Antibody variants against a putative DNA-binding protein

The target is a putative DNA-binding protein from Hyphomicrobiales: MQTINWNKAAIRKVSVRLDGHATSFSLEQPFLDILKTMAQNRKIAFARLVAQIDESRPAHINLSSALRLAVLESLTKHIASPAVNH

The starting antibody Fv, numbered sequentially along each chain: VH: QVQLVQSGAEVKKPGASVKVSCKASGYTFNGPAMHWVRQAPGQGLEWMGHIAPNRNLIKYAPRLQDRVTMTRDTSTSTVYMELSSLRSEDTAVYYCARPNDIFEYDHGPFAYWGQGTTVTVSS VL: DVVMTQSPLSLPVTLGQPASISCKSSQSLQDLDGYNDLNWFQQRPGQSPRRLIYNASYRSSGVPDRFSGSGSGTDFTLKISRVEAEDVGVYYCMQTLETPYTFGQGTRLEIK

Computed backbone of the complex, before any changes:
Amino acid sequence: MQTINWNKAAIRKVSVRLDGHATSFSLEQPFLDILKTMAQNRKIAFARLVAQIDESRPAHINLSSALRLAVLESLTKHIASPAVNH
Amino acid sequence: QVQLVQSGAEVKKPGASVKVSCKASGYTFNGPAMHWVRQAPGQGLEWMGHIAPNRNLIKYAPRLQDRVTMTRDTSTSTVYMELSSLRSEDTAVYYCARPNDIFEYDHGPFAYWGQGTTVTVSS
Amino acid sequence: DVVMTQSPLSLPVTLGQPASISCKSSQSLQDLDGYNDLNWFQQRPGQSPRRLIYNASYRSSGVPDRFSGSGSGTDFTLKISRVEAEDVGVYYCMQTLETPYTFGQGTRLEIK
Repeated sequence: MQTINWNKAAIRKVSVRLDGHATSFSLEQPFLDILKTMAQNRKIAFARLVAQIDESRPAHINLSSALRLAVLESLTKHIASPAVNH
Repeated sequence: QVQLVQSGAEVKKPGASVKVSCKASGYTFNGPAMHWVRQAPGQGLEWMGHIAPNRNLIKYAPRLQDRVTMTRDTSTSTVYMELSSLRSEDTAVYYCARPNDIFEYDHGPFAYWGQGTTVTVSS
Repeated sequence: DVVMTQSPLSLPVTLGQPASISCKSSQSLQDLDGYNDLNWFQQRPGQSPRRLIYNASYRSSGVPDRFSGSGSGTDFTLKISRVEAEDVGVYYCMQTLETPYTFGQGTRLEIK
């Protein structure tokens, strides 16, 4: 039975700066780690990845939620998973 | 496929205003920010500013900030650029452009460009 | 504002020969993560600009592999390994490190 490691729920406060504009958010470390990997794989600055997601989000979706959804989408699209029906 | 289609050519007198439209098709309008770039005849390119779906993220080039306004109309998937107090040096082709989406294979700015809108300011 | 300087401004080239265009910035384009926010565009006669290279060295999809970008910091180069007739046009570098984003003056490539 798979169990959830609740210690990974620790929130990190992060600020990024792009084009003289600062953007702040709070996010669990595992999501931050995947976002940084996404930026590295795409050869763009972490701040630019965050800014692109922030620019695209609807007004009623906060930035932390948009970032988690981007991580989820990346895991289903860009990380090749074994074709697993389980 | 992404397409950016701009409004037609305009001829204006000095002191007037012009409003150029850029309609996005081929995917969601709520993608990355839309940028505007102009090119005077026989000259290089000048970035004018951008507007994002998150409306807190509007930025104009300092040289133009007193005269340029960018707006969005989500119902028609259209971005507008309005330039007021026109001068002869505002004669140019005006382009809209946007970056790649974060889930595209390529990543970077100014991946897609509109066809351009010629604005002529003459007496 | 970051000033972008291209050379040469006019580049006549024989078909099948290499071409090289230099772009220099008034300040480093390297961000805190070590990436260079420098892009290259091609504008064919009568057309909108087309992105060739982003992040100094990454070729956009659909761009022939005879185009390559290199450099870092303040000095960047666009190379065409073998010029073809369809390569006629004006080439621009552009910095996207900080607003206002700025372009080089352009390099007009012609077949002689």

Every structure and binding outcome here comes from computation rather than measurement.

Q: Does heavy F103->K with light Y35->V weaken the interaction with the target?

A: Yes, the predicted interaction weakens. Heavy F103 lies against target E73 and S74, and light Y35 covers target K43, I44 and A45. Losing these aromatic surfaces plausibly hurts, but the variant cannot be placed reliably, and neither mutation can be singled out. The starting design remains the template, the best design so far.

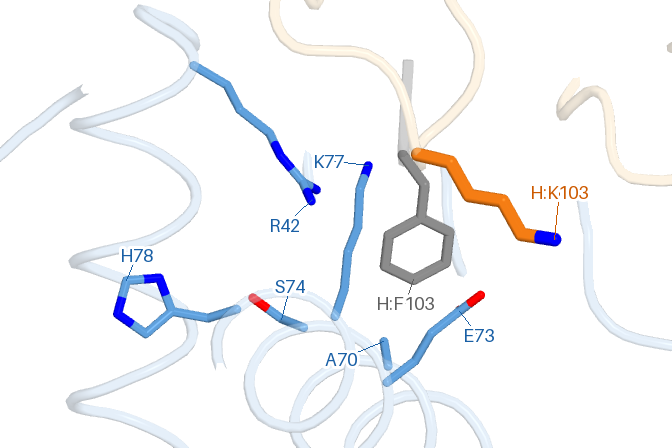
Heavy F103->K near target E73 and S74, with the old side chain gray, the new one orange and target residues blue. Here and below, any dashes link polar atoms that lie close in one sampled model; the text follows the consensus of the predictions, so the two can differ.

Q: Does heavy N30->D with heavy P32->S disrupt association?

A: Yes, modelled association suffers, and both are dropped. The original CDR-H1 residues only graze target S56, and the variant has no dependable structure, so the contacts leave this loss unexplained.

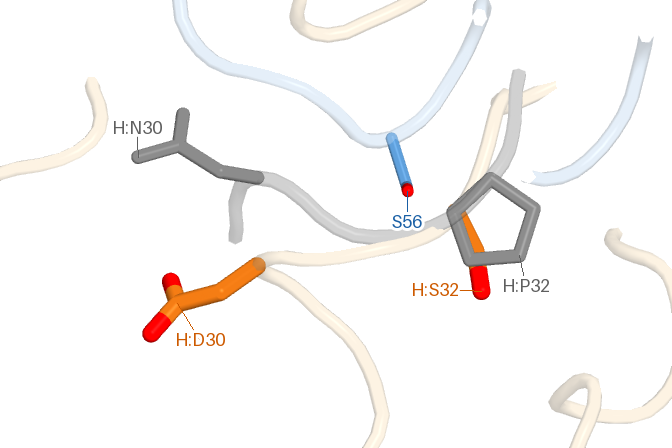
Heavy N30->D and P32->S beside target S56.

Q: Is heavy N56->R with heavy P109->G an upgrade?

A: No, it is a predicted downgrade, and the template stays. Neither original residue touches the target consistently, and how the variant docks is uncertain. Trading rigid proline for flexible glycine might loosen CDR-H3, though the arginine could equally be responsible.

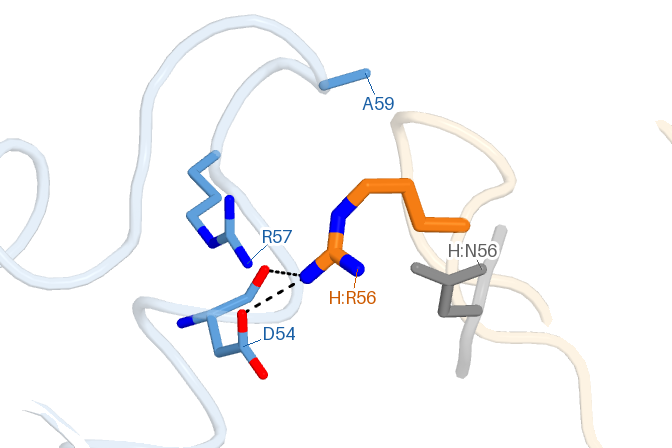
Heavy N56->R with target D54, R57 and A59.

Q: Would you expect heavy H107->P with light T96->D to help the binder engage?

A: Yes, it is expected to help, and this variant becomes the template. Proline rests against target R42 as histidine does, and light D96 keeps the backbone hydrogen bond to target R48. The gain appears elsewhere, as the backbones of heavy D101 and E104 now hydrogen-bond to target R42. Proline may shape CDR-H3 around that arginine, while aspartate may suit the positive charge of target R48, but their contributions are not separated here.

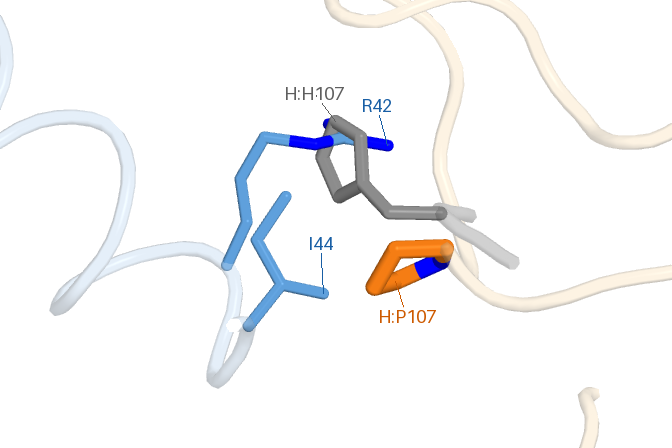
Heavy H107->P beside target R42 and I44.

Q: Does heavy K59->P with heavy P107->Q weaken the interaction?

A: Yes, predicted binding falls sharply, so neither is kept. In the template, heavy K59 hydrogen-bonds to the backbone of target D19, and heavy P107 leans on target R42. Proline cannot donate the lysine's hydrogen bond, and glutamine may relax CDR-H3. Without a trustworthy model of the variant, both explanations are tentative.

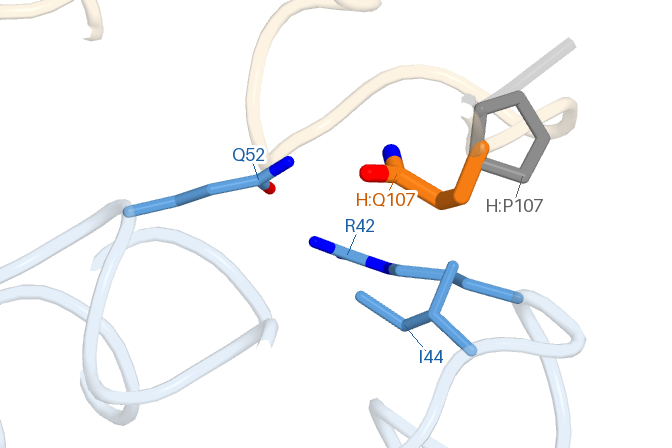
Heavy P107->Q with target R42, I44 and Q52.

Q: Does heavy L57->Y disrupt association?

A: No, computed association improves, and the tyrosine joins the template. Leucine sits against target D54 and E55. Tyrosine preserves that packing and adds a hydrogen bond to target D54, so a ring with a polar tip seems to suit this acidic patch. Other links also form: a heavy A33 backbone hydrogen bond to target E55, a heavy K59 salt bridge to target D19, and a light T99 backbone hydrogen bond to that same aspartate.

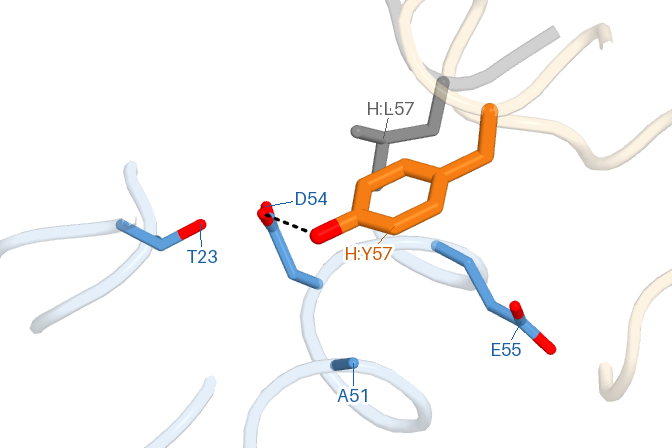
Heavy L57->Y beside target D54 and E55.

Q: Is light Y35->R an upgrade?

A: No, the prediction is a downgrade, so tyrosine stays. Arginine still touches target K43 and I44 and adds a hydrogen bond to the K43 backbone, but gives up the tyrosine's contact with target A45. Light T99 also loses its hold on target D19. A flat ring probably covers this loop better than a flexible, charged chain.

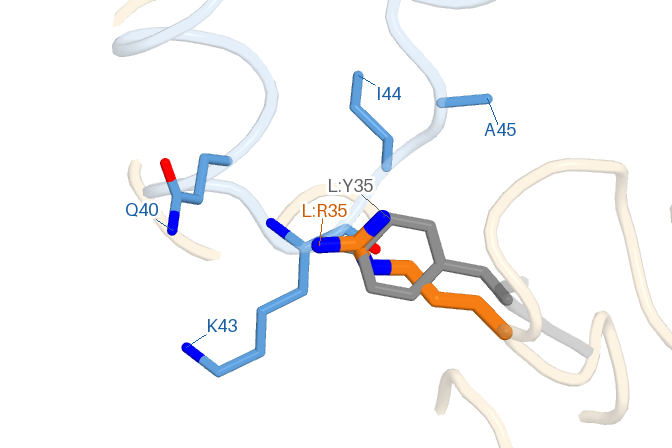
Light Y35->R with target K43, I44 and A45.

Q: Would you expect heavy F103->W to help engagement?

A: No, predicted engagement is about the same, and the template keeps phenylalanine. Both rings contact target A70, E73, S74 and K77. Tryptophan also reaches target M38, and heavy Y105 picks up target H86, but target D19 loses its salt bridge with heavy K59 and a hydrogen bond with light T99. The gains and losses may cancel.

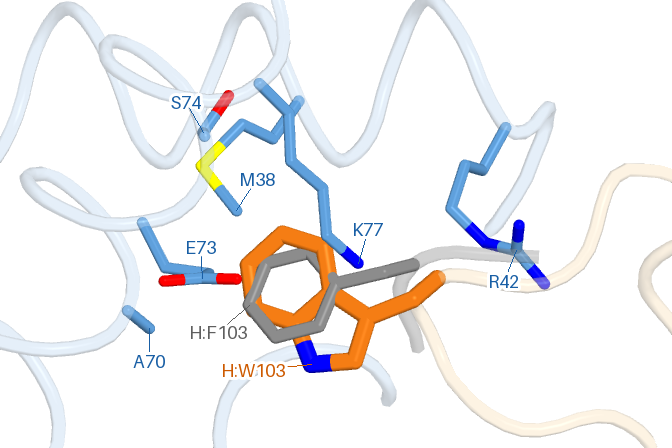
Heavy F103->W among target M38, A70, E73, S74 and K77.

Q: Does heavy Y57->K weaken the interaction?

A: Yes, the modelled interaction is weaker, and tyrosine is retained. Lysine forms a salt bridge with target D54 and still touches target E55, but the tyrosine's packing against D54 disappears. So do the hydrogen bonds from heavy A33 to target E55 and from heavy N54 to the target D54 side chain, along with the heavy K59 salt bridge. Complementary charge apparently cannot replace the ring's fit.

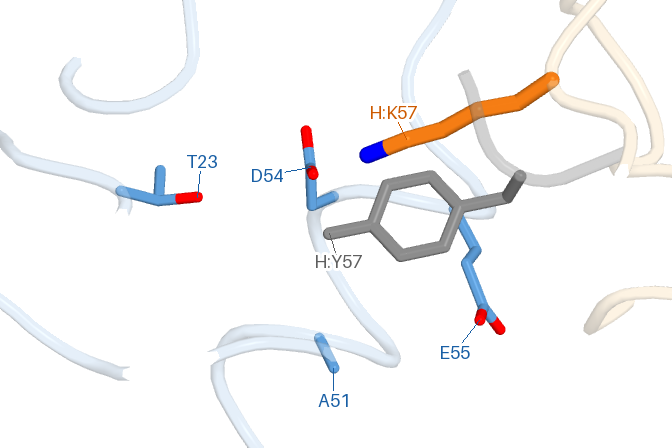
Heavy Y57->K beside target D54 and E55.

Q: Does heavy E104->K with light N55->K disrupt association?

A: Yes, association is predicted to suffer, and the template is unchanged. Heavy position 104 keeps its backbone hydrogen bond to target R42. Light K55 loses the asparagine's hydrogen bond to the target K43 backbone and instead lies on target I44, near the positive target R48. Repulsion is a likely cost, although either lysine could be unwelcome on this basic surface.

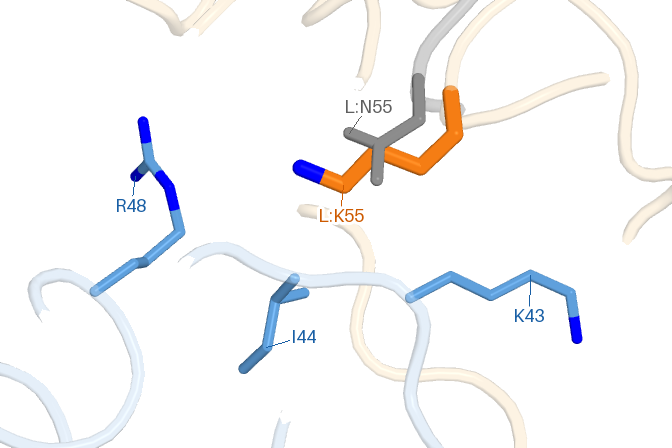
Light N55->K with target K43, I44 and R48.

Q: Is heavy N54->R an upgrade?

A: No, it is a large predicted downgrade, so asparagine stays. Heavy N54 hydrogen-bonds to the side chain and backbone of target D54 and to the backbone of target E55. Arginine keeps the backbone bonds and makes a salt bridge with target D54, but also presses against the like-charged target R57. Light T99 loses a hydrogen bond to target D19 as well. Repulsion and extra bulk probably outweigh the new ion pair.

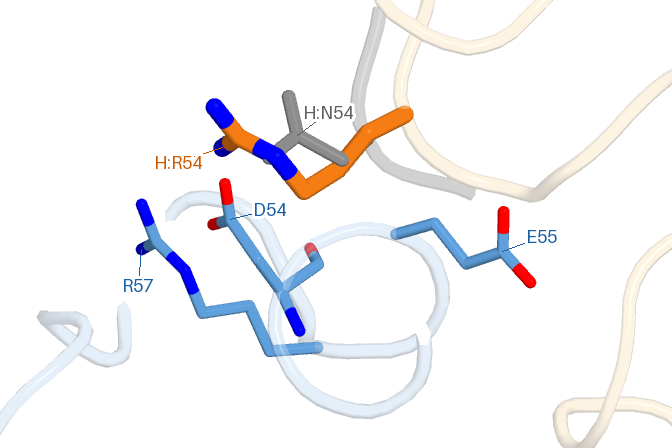
Heavy N54->R among target D54, E55 and R57.

Q: Would you expect heavy Y105->E to help engagement?

A: Yes, predicted engagement improves, and glutamate enters the template. Both side chains only brush target R42, while heavy F103 trades packing against target K77 for a backbone hydrogen bond to it. Negative charge near these basic residues may be favorable, but the direct contacts explain little.

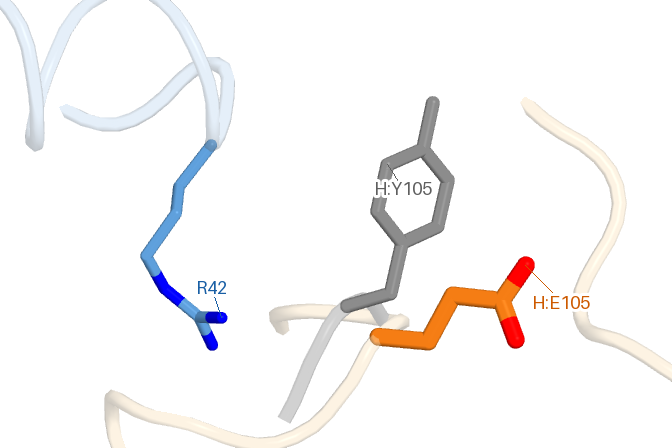
Heavy Y105->E near target R42.

Q: Does heavy D106->L weaken the interaction?

A: Yes, the computed interaction weakens, and aspartate remains. The backbone of heavy D106 hydrogen-bonds to target R42, whereas leucine makes no lasting contact. Heavy D101 also loses its backbone bond to that arginine. Leucine has the same backbone atoms, so aspartate presumably contributes through loop shape or charge.

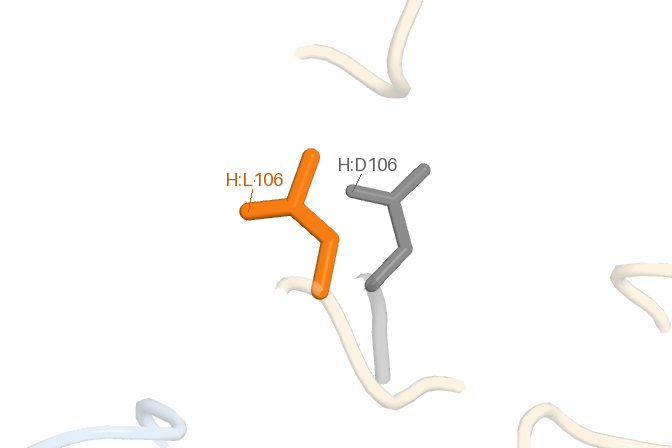
Heavy D106->L, with no target residue close enough to draw.

Q: Does heavy I102->A disrupt association?

A: Yes, predicted association is badly disrupted, and isoleucine is kept. Heavy I102 nestles against L49, Q52 and I53 on a target helix. Alanine retains the backbone hydrogen bond to target R42 but loses all that packing, probably leaving a hydrophobic gap. Heavy D106 also releases target R42, and heavy K59 and light T99 lose bonds to target D19.

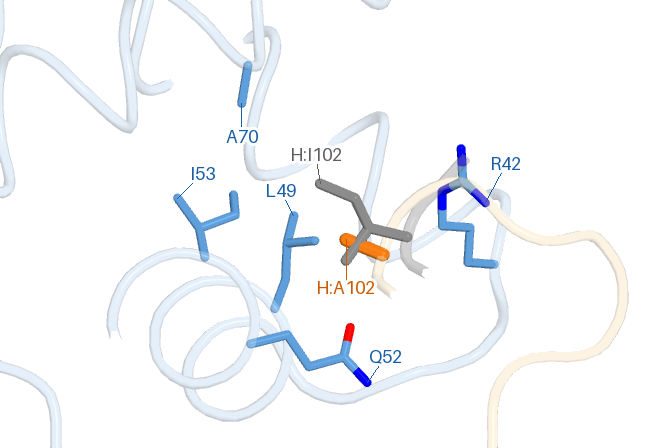
Heavy I102->A with target R42, L49, Q52 and I53.

Q: Is heavy P107->Q on its own an upgrade?

A: No, it is a modelled downgrade, and proline stays. Glutamine keeps the contact with target R42 and adds target I44, yet the backbones of heavy D101, E104 and D106 all lose their hydrogen bonds to that arginine. This supports the idea that proline holds CDR-H3 in a shape its neighbors need.

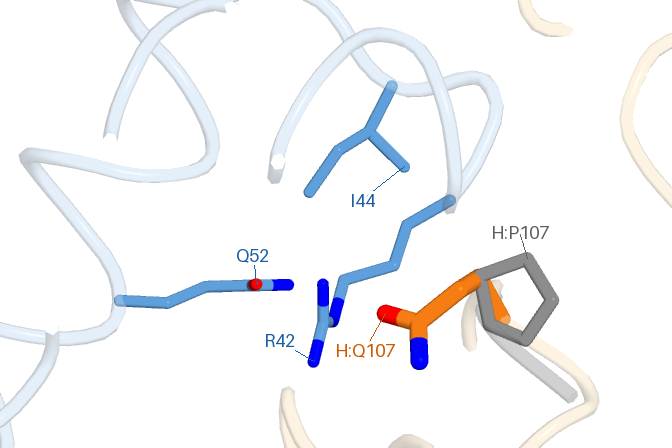
Heavy P107->Q near target R42, I44 and Q52.

The best design overall carries heavy L57->Y, Y105->E and H107->P, plus light T96->D, and its predicted binding is far better than the start's.

Its sequence: VH: QVQLVQSGAEVKKPGASVKVSCKASGYTFNGPAMHWVRQAPGQGLEWMGHIAPNRNYIKYAPRLQDRVTMTRDTSTSTVYMELSSLRSEDTAVYYCARPNDIFEEDPGPFAYWGQGTTVTVSS VL: DVVMTQSPLSLPVTLGQPASISCKSSQSLQDLDGYNDLNWFQQRPGQSPRRLIYNASYRSSGVPDRFSGSGSGTDFTLKISRVEAEDVGVYYCMQDLETPYTFGQGTRLEIK

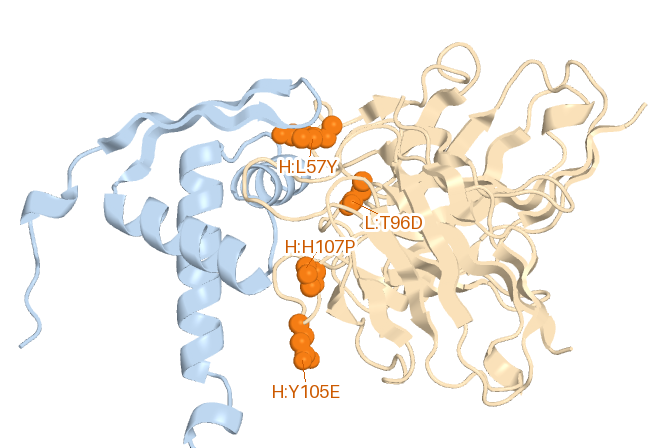
The final complex, with the target pale blue, the binder pale orange and the side chains that differ from the start as orange spheres.

For this target, the predictions favor a CDR-H3 that gathers its backbone around target R42, with proline at heavy 107 and acidic residues at heavy 105 and 106. They also favor a substantial hydrophobic side chain at heavy 102, against target L49 and I53, and an aromatic ring at heavy 103, where tryptophan offers no clear advantage over phenylalanine.

Around target D54 and E55, the preferred partners are a compact, hydrogen-bonding asparagine at heavy 54 and a tyrosine at heavy 57, while heavy K59 and light T99 hold target D19. Light Y35 and N55 supply a ring and a neutral hydrogen-bond donor along the target K43 loop, and light D37 and D96 form salt bridges with target R48 in the final model.

The predictions argue against shrinking the hydrophobic anchor or replacing the residues that seem to shape CDR-H3. They also discourage adding lysine or arginine at the positions tried, even where a salt bridge is on offer.